# Interface mutations in a nanobody designed against a YheC/YheD family protein

The target was a YheC/YheD family protein from Paenibacillaceae.

Target sequence: MNQPRVSISARRRQRRSNKMLKTSILTGNSFIRAHIPTTRLMTQASLLRMLNLYGMVYIKPKHGSLGRGVIRISKQGTHYTSHAGFRKTTYTSFRALYAAILRRTKRESYIVQRGIRSLRYEGNVYDFRVVVQRSPRGNFEVTGIAARISQDGRVVSNGGGGGAVGGVSDLLTPHQRRIAIPRITKLSLAVMRQVRKYWPSLNEIGLDIALDYDLKPWILEYNTRPDHRMFVLLDERQILARIVHYGARYGRRYRLSLHRR

Starting nanobody, numbered sequentially: EVQLVESGGGVVQPGGSLRLSCAASGFSISLYALYWYRQAAGIERELIASIRPFDKTKYADSVKGRFTISRDNSENTMYLQMNSLRAEDTGLYYCVKQPPYNSATLEDNDVWGQGTLVTVSS

Predicted starting complex, target first:
Amino acid sequence: MNQPRVSISARRRQRRSNKMLKTSILTGNSFIRAHIPTTRLMTQASLLRMLNLYGMVYIKPKHGSLGRGVIRISKQGTHYTSHAGFRKTTYTSFRALYAAILRRTKRESYIVQRGIRSLRYEGNVYDFRVVVQRSPRGNFEVTGIAARISQDGRVVSNGGGGGAVGGVSDLLTPHQRRIAIPRITKLSLAVMRQVRKYWPSLNEIGLDIALDYDLKPWILEYNTRPDHRMFVLLDERQILARIVHYGARYGRRYRLSLHRR
Amino acid sequence: EVQLVESGGGVVQPGGSLRLSCAASGFSISLYALYWYRQAAGIERELIASIRPFDKTKYADSVKGRFTISRDNSENTMYLQMNSLRAEDTGLYYCVKQPPYNSATLEDNDVWGQGTLVTVSS
């Protein structure tokens, strides 16, 4: 066990998903802060205020992973809609909505985050997994970008219900790529630099980045122990090979199996 | 519920052709990678063809040039056209759906059909 994971308790604390802490680390940089959807600890007051300001929000467990417990909430006039996994429920009052949220969340601490109007493919929202790694030369590079496409009415592309994987060139036109890829790259490298102020030994990070209709990148989440199996699913051999090669240079061996027999 | 049902297997002479179908229900095939595997008696399964979003296809060397994978999104069905069949193509053929990206376990998210038998013999 010579990977960064050898010190189980210390490195597993780095994977802890305290979303408020992870967000606060990033907001210490003014450039990065401009690309973070507004995020608050969820209370009755903060949820109502953010629904009034933004019209659509996501609520998520303060401590969680793999998109577990994510609920999209939107306001249409005087009505509210919650959408969790495949279940959609409409409420005629905020009071009814919030009572239902309390029952579903079972007193677990949640955050509320501004919803971003993300790009869509055939009606399905998608976002990007962006991998940043230490190169053999010691600098940091974006080594992989893959789209995560939500499926069949799922709330988020990275939710617990899963989604499809697509290539950047499959989802973005050449014009969009010329604009968006530099923006994603600049933002992703800035995030890596900022996160390394708090975890100087990090060699890799996975970012979840949404693009809005103006091609502005928004940071949805970052992971200090990214799962690279989606790049096996993407099946672009040179991308996965580069990720594995860079990881090997700092002692990482990845679990990339998709099937078990 | 997500299901895959293979059909079109049968007995064929060497040099013959056969078309396999994989009918899907419970999901849209246009958004997922789909695969054909085959298994001969006593041998581990072999991935022989794949089709991914945007109709990107790949083939094992053993079938390249002879087999063609395709899909018809309006019928929610994937196909395998098998030409110039050989005795070594005999086996049980399965279609498989790509697991979701963030599945909790890979086994629980692989969806397999029950298989269709292809026998190539004179």

All structures and binding outcomes described here were predicted by computation, and none came from an experiment.

## CDR1 and position 109 of CDR3

The first design carried the CDR1 mutation L31I and was expected to enhance affinity. Leu31 had rested against the target's Tyr121 and Gln151, whereas Ile31 met Asn124, Ile149 and Ala164. The nanobody shifted, so that its Arg52 replaced Lys56 in a salt bridge with target Asp170, and Phe54 gained a backbone hydrogen bond to target Tyr121. The β-branched side chain may have favored this new seating. The design became the template, the best variant so far and the basis for further mutation.

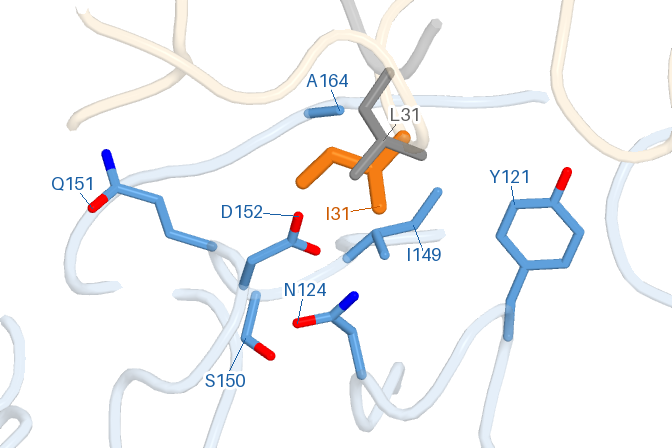
L31I, with the old side chain in gray, the new one in orange and target residues, including Tyr121, Asn124, Ile149 and Ala164, in blue. Here and below, any dashes link polar atoms that lie close in one sampled model; the text goes by what most predictions agree on, which may be fewer bonds.

Combining S30G in CDR1 with N109P in CDR3 was predicted to be tolerated, without clear gain. Position 30 only grazed the target as either serine or glycine, and proline gave up the contact of Asn109 with target His259. Although the binder's Tyr101 gained contacts with target Arg148, Gly162 and Gly163, no net advantage emerged, and the template was kept.

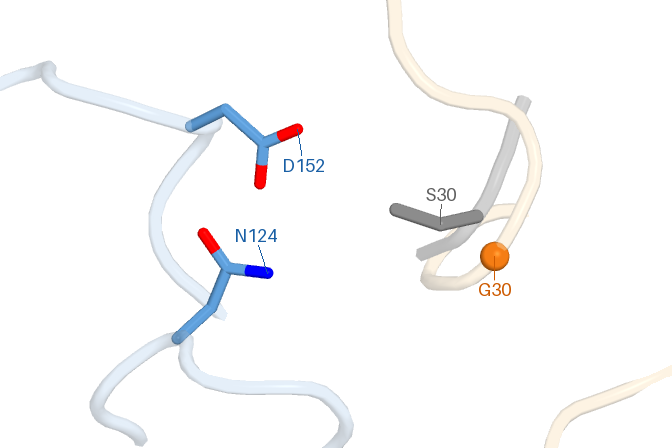
S30G near target Asn124 and Asp152.

N109S alone left the expected affinity about the same. The shorter serine merely brushed target His259, Arg260 and Arg261, while the binder's Tyr101 again reached target Arg148. Both replacements of Asn109 thus suggested that its contact with His259 mattered little. The asparagine remained in the template.

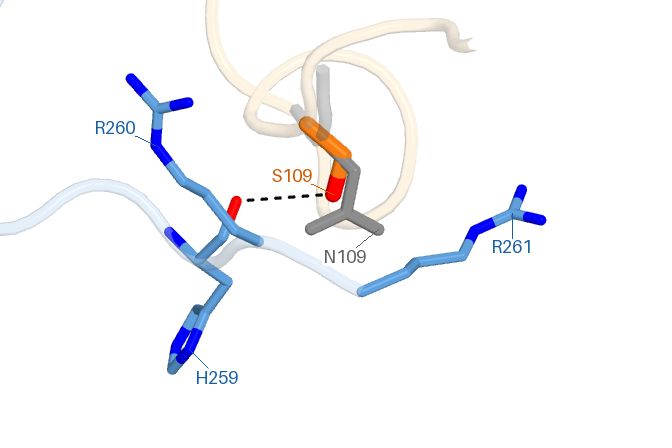
N109S beside target His259, Arg260 and Arg261.

## Position 32 of CDR1 and position 56 of CDR2

The next design paired Y32W with K56R and was predicted to be advantageous. Trp32 preserved the tyrosine's contacts with target Gly163 and Ala164, and its larger ring extended to Gln151. Lys56 had lain against target Ser169 and Asp170, close to the like charge of Arg177; Arg56 instead formed salt bridges with Asp170 and Glu236. Either broader packing or better charge pairing could have been responsible, and both mutations entered the template.

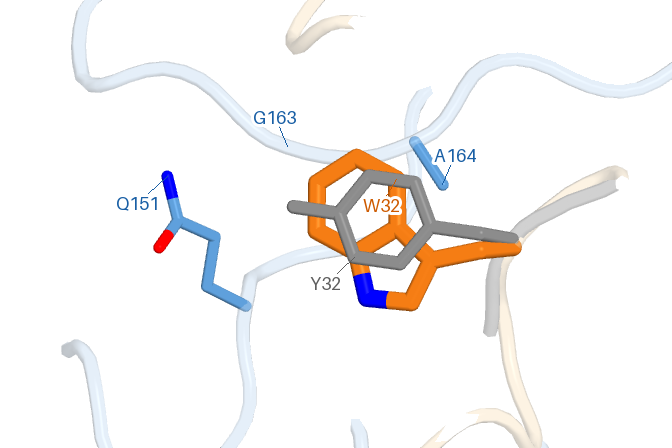
Y32W with target Gln151, Gly163 and Ala164.

R56G was expected neither to help nor to hurt. Glycine abolished the salt bridges to target Asp170 and Glu236, while the binder's Gln98 gained a contact with target Val165. The bridges therefore appeared dispensable, which pointed indirectly to Trp32 as the source of the preceding gain. The template retained Arg56.

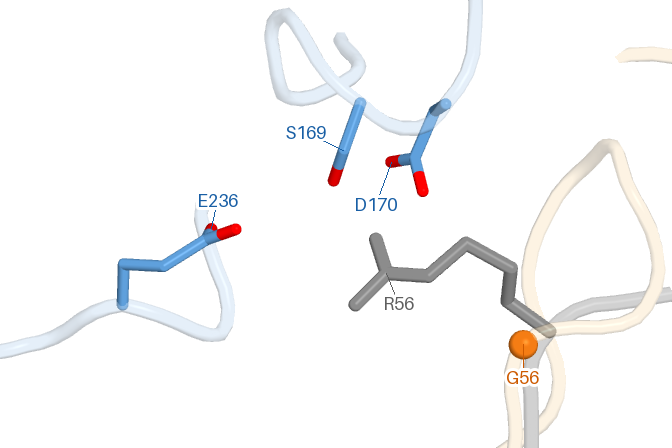
R56G near target Ser169, Asp170 and Glu236.

## Aromatic residues of CDR3 and CDR2

In CDR3, Y101S was predicted to be severely damaging. Tyr101 had spread across target Arg148, Gly162, Gly163, Val165 and Met230. Serine kept the main-chain hydrogen bond to Gly163 and added another, but surrendered the packing, and the binder's Trp112 lost contact with target Arg261. A small polar group apparently could not replace a ring on this glycine-rich surface, so Tyr101 stayed.

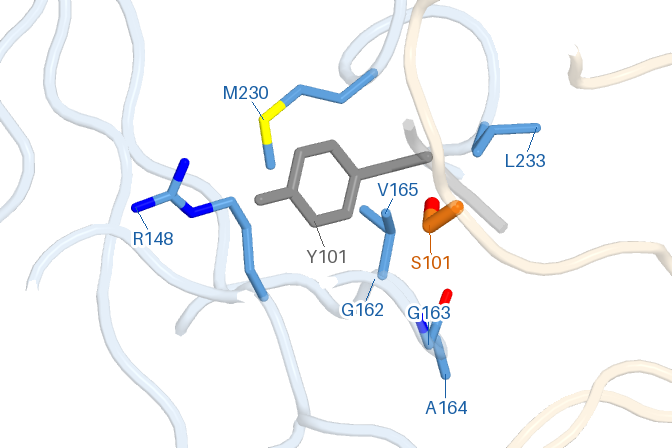
Y101S among target Arg148, Gly162, Gly163, Val165 and Met230.

The CDR2 mutation F54A was expected to help. Alanine relinquished the ring's packing against target Tyr121 and Leu171, but kept the backbone hydrogen bond to Tyr121 and the contact with Asp170. The binder's Arg52 meanwhile moved its salt bridge from target Asp235 to Glu236, and its hydrogen bond from the backbone of Leu233 to that of Leu234. Removing bulk may have let the loop settle more favorably. F54A was carried forward.

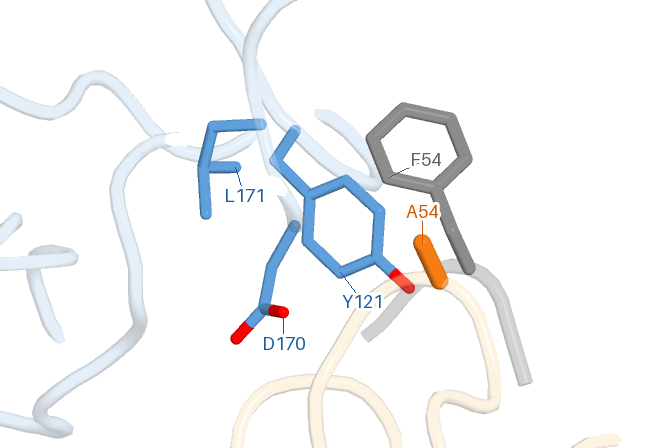
F54A beside target Tyr121, Asp170 and Leu171.

## Polar and charged residues of CDR3 and CDR2

D110L, in CDR3, was expected to enhance affinity. Asp110 had touched target Arg260, whereas leucine found no lasting partner, so direct contacts did not explain the gain. Elsewhere, the binder's Ser103 acquired a backbone hydrogen bond to target Arg229, and Gln98 ceased packing against target Val165, perhaps reflecting an adjustment of the loop. This design became the template.

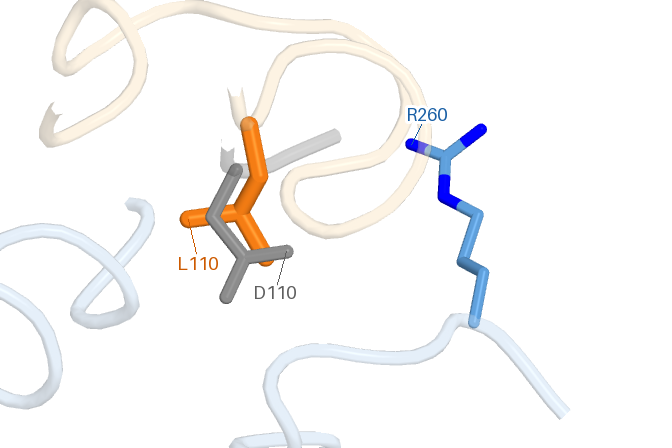
D110L near target Arg260.

A large reduction in affinity was predicted for N102Y. Asn102 had only skimmed target Gly161, Gly162 and Gly163, and tyrosine made no stable contact, although the neighboring Tyr101 gained one with target Met230. These changes did not account for so large a penalty; possibly the CDR3 conformation accommodated asparagine better than a bulky ring. The mutation was set aside.

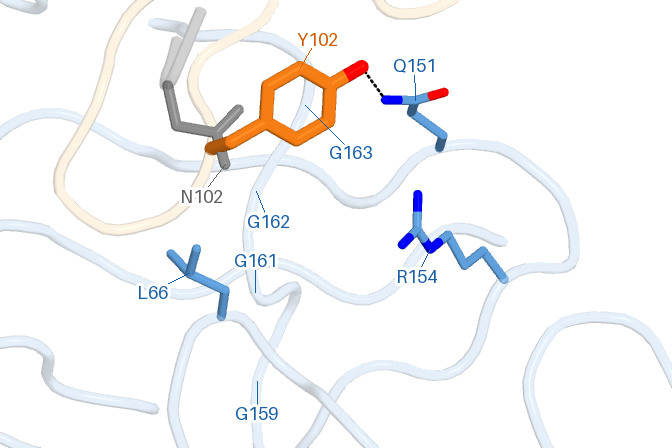
N102Y with target Gln151, Arg154 and Gly161 to Gly163.

K58R, in CDR2, was predicted to be tolerated but offered no advantage. Arginine maintained the salt bridge to target Asp235, lost the lysine's hydrogen bond to that residue's backbone and approached the positive charge of target Arg237. New contacts from the binder's Gln98 and Tyr101 may have offset these costs. The template kept Lys58.

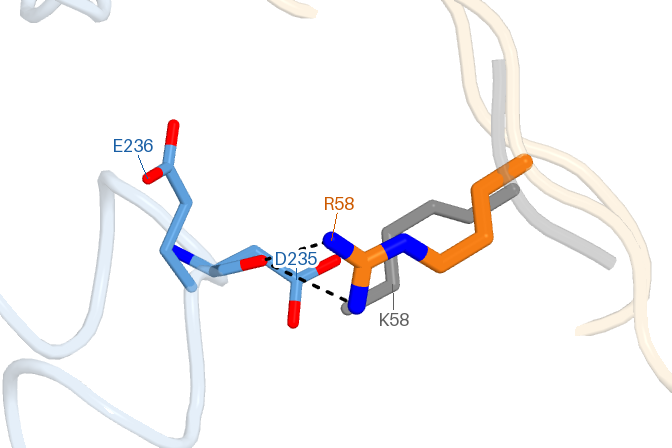
K58R beside target Asp235 and Glu236.

## CDR3 against target Leu233

Shortening a CDR3 side chain through L106V was expected to hurt. Leu106 had nestled against target Arg229, Leu233 and Leu258, while valine made only a glancing contact with Arg260. A new hydrogen bond from the binder's Tyr101 to target Arg148 did not make up the difference. The patch seemed to require the reach of leucine, which was retained.

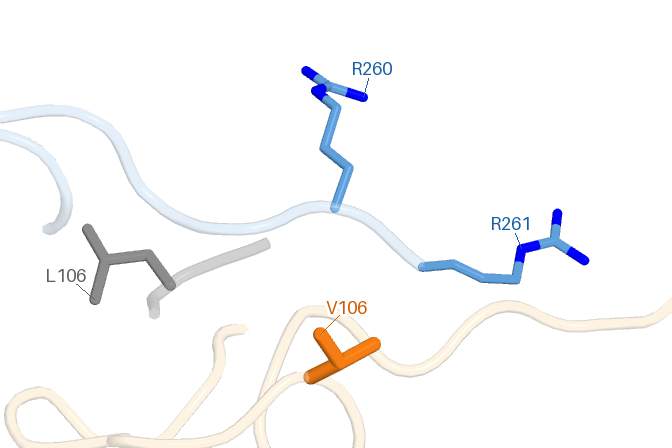
L106V near target Arg260 and Arg261, with the old binder superimposed on the new pose.

The design bearing Q98K was predicted to be strongly damaging. Gln98 had hydrogen-bonded to the backbone of target Val165 while leaning on Leu233. Lysine stayed against Leu233, but bonded to that residue's backbone instead and formed a salt bridge with target Asp235. The nanobody shifted, its Tyr35 and Arg52 also engaging Asp235, while Arg52 lost its hydrogen bond to target Leu234 and its packing against Glu236. The added charge may have drawn the binder into a poorer arrangement, and the template was unchanged.

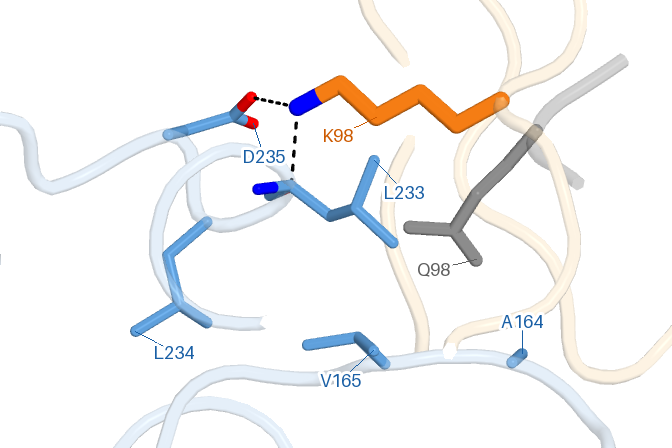
Q98K among target Val165, Leu233, Leu234 and Asp235.

## Position 32 of CDR1 and position 106 of CDR3

W32F was expected to reduce affinity sharply. Phenylalanine touched the same target residues as tryptophan, namely Gln151, Gly163 and Ala164, so the contacts alone gave no explanation. The broader indole ring plausibly covered this surface more completely. Trp32 was kept.

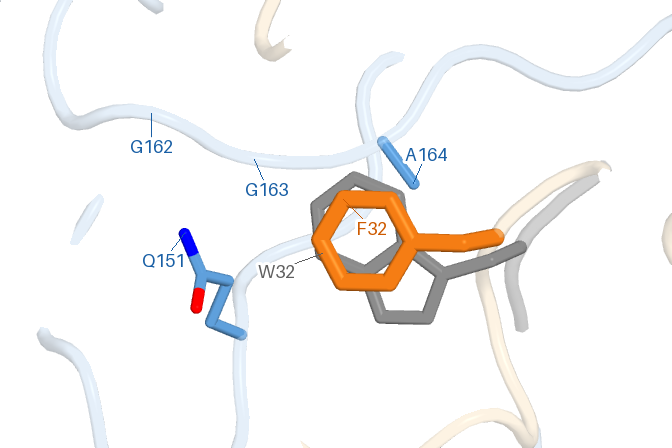
W32F with target Gln151, Gly162, Gly163 and Ala164.

Together, W32F and L106V were predicted to be highly damaging. Phe32 again kept the tryptophan's partners, while Val106 only brushed target Arg229, Arg255 and Ser257. The binder's Ser30, Ala54 and Tyr101 also lost contacts with target Glu122, Asp170 and Gly162, respectively, although Gln98 gained packing against target Val165. The outcome agreed with those of the single mutations, and the pair was not adopted.

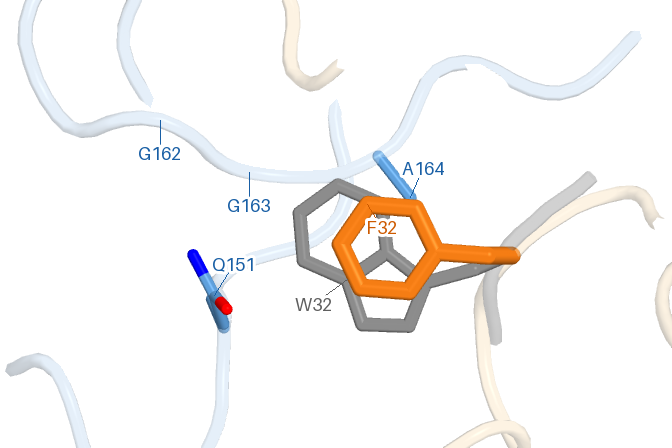
W32F in the double mutant, beside target Gln151 and Gly162 to Ala164.

## The interface as a whole

The best design overall carried L31I, Y32W, F54A, K56R and D110L. It was predicted to be far more favorable than the starting nanobody, and its interface was modelled with confidence.

Final sequence: EVQLVESGGGVVQPGGSLRLSCAASGFSISIWALYWYRQAAGIERELIASIRPADRTKYADSVKGRFTISRDNSENTMYLQMNSLRAEDTGLYYCVKQPPYNSATLEDNLVWGQGTLVTVSS

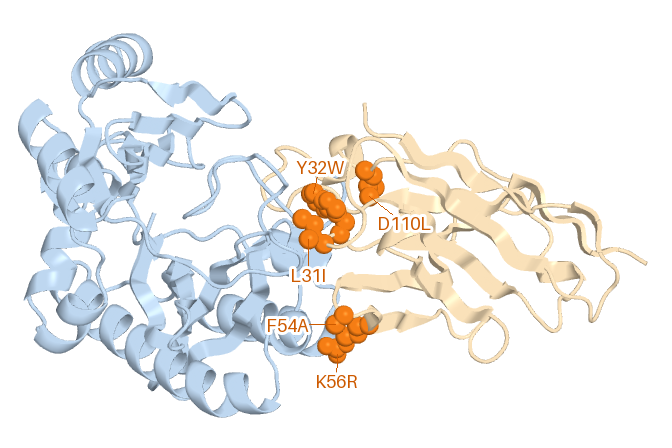
The final complex, with the target in pale blue, the binder in pale orange and side chains that differ from the start as orange spheres.

The predictions favored large aromatic residues, Trp32 and Tyr101, over the target's Gly162 to Val165 segment, with β-branched Ile31 alongside. Against target Leu233, they preferred neutral, hydrogen-bonding Gln98 and the hydrophobic reach of Leu106. In CDR2, they favored a small residue at position 54, while Arg52 and a basic residue at 58 paired with the target's Asp170, Glu236 and Asp235. Leucine was preferred to aspartate at binder position 110 despite making no lasting contact, and positions 30, 56 and 109 accepted the replacements tried.

The models disfavored smaller side chains at binder positions 32, 101 and 106, lysine at 98 and tyrosine at 102. Extra salt bridges or hydrogen bonds did not reliably raise predicted affinity, which appeared to depend more on preserving the aromatic and aliphatic packing of CDR1 and CDR3.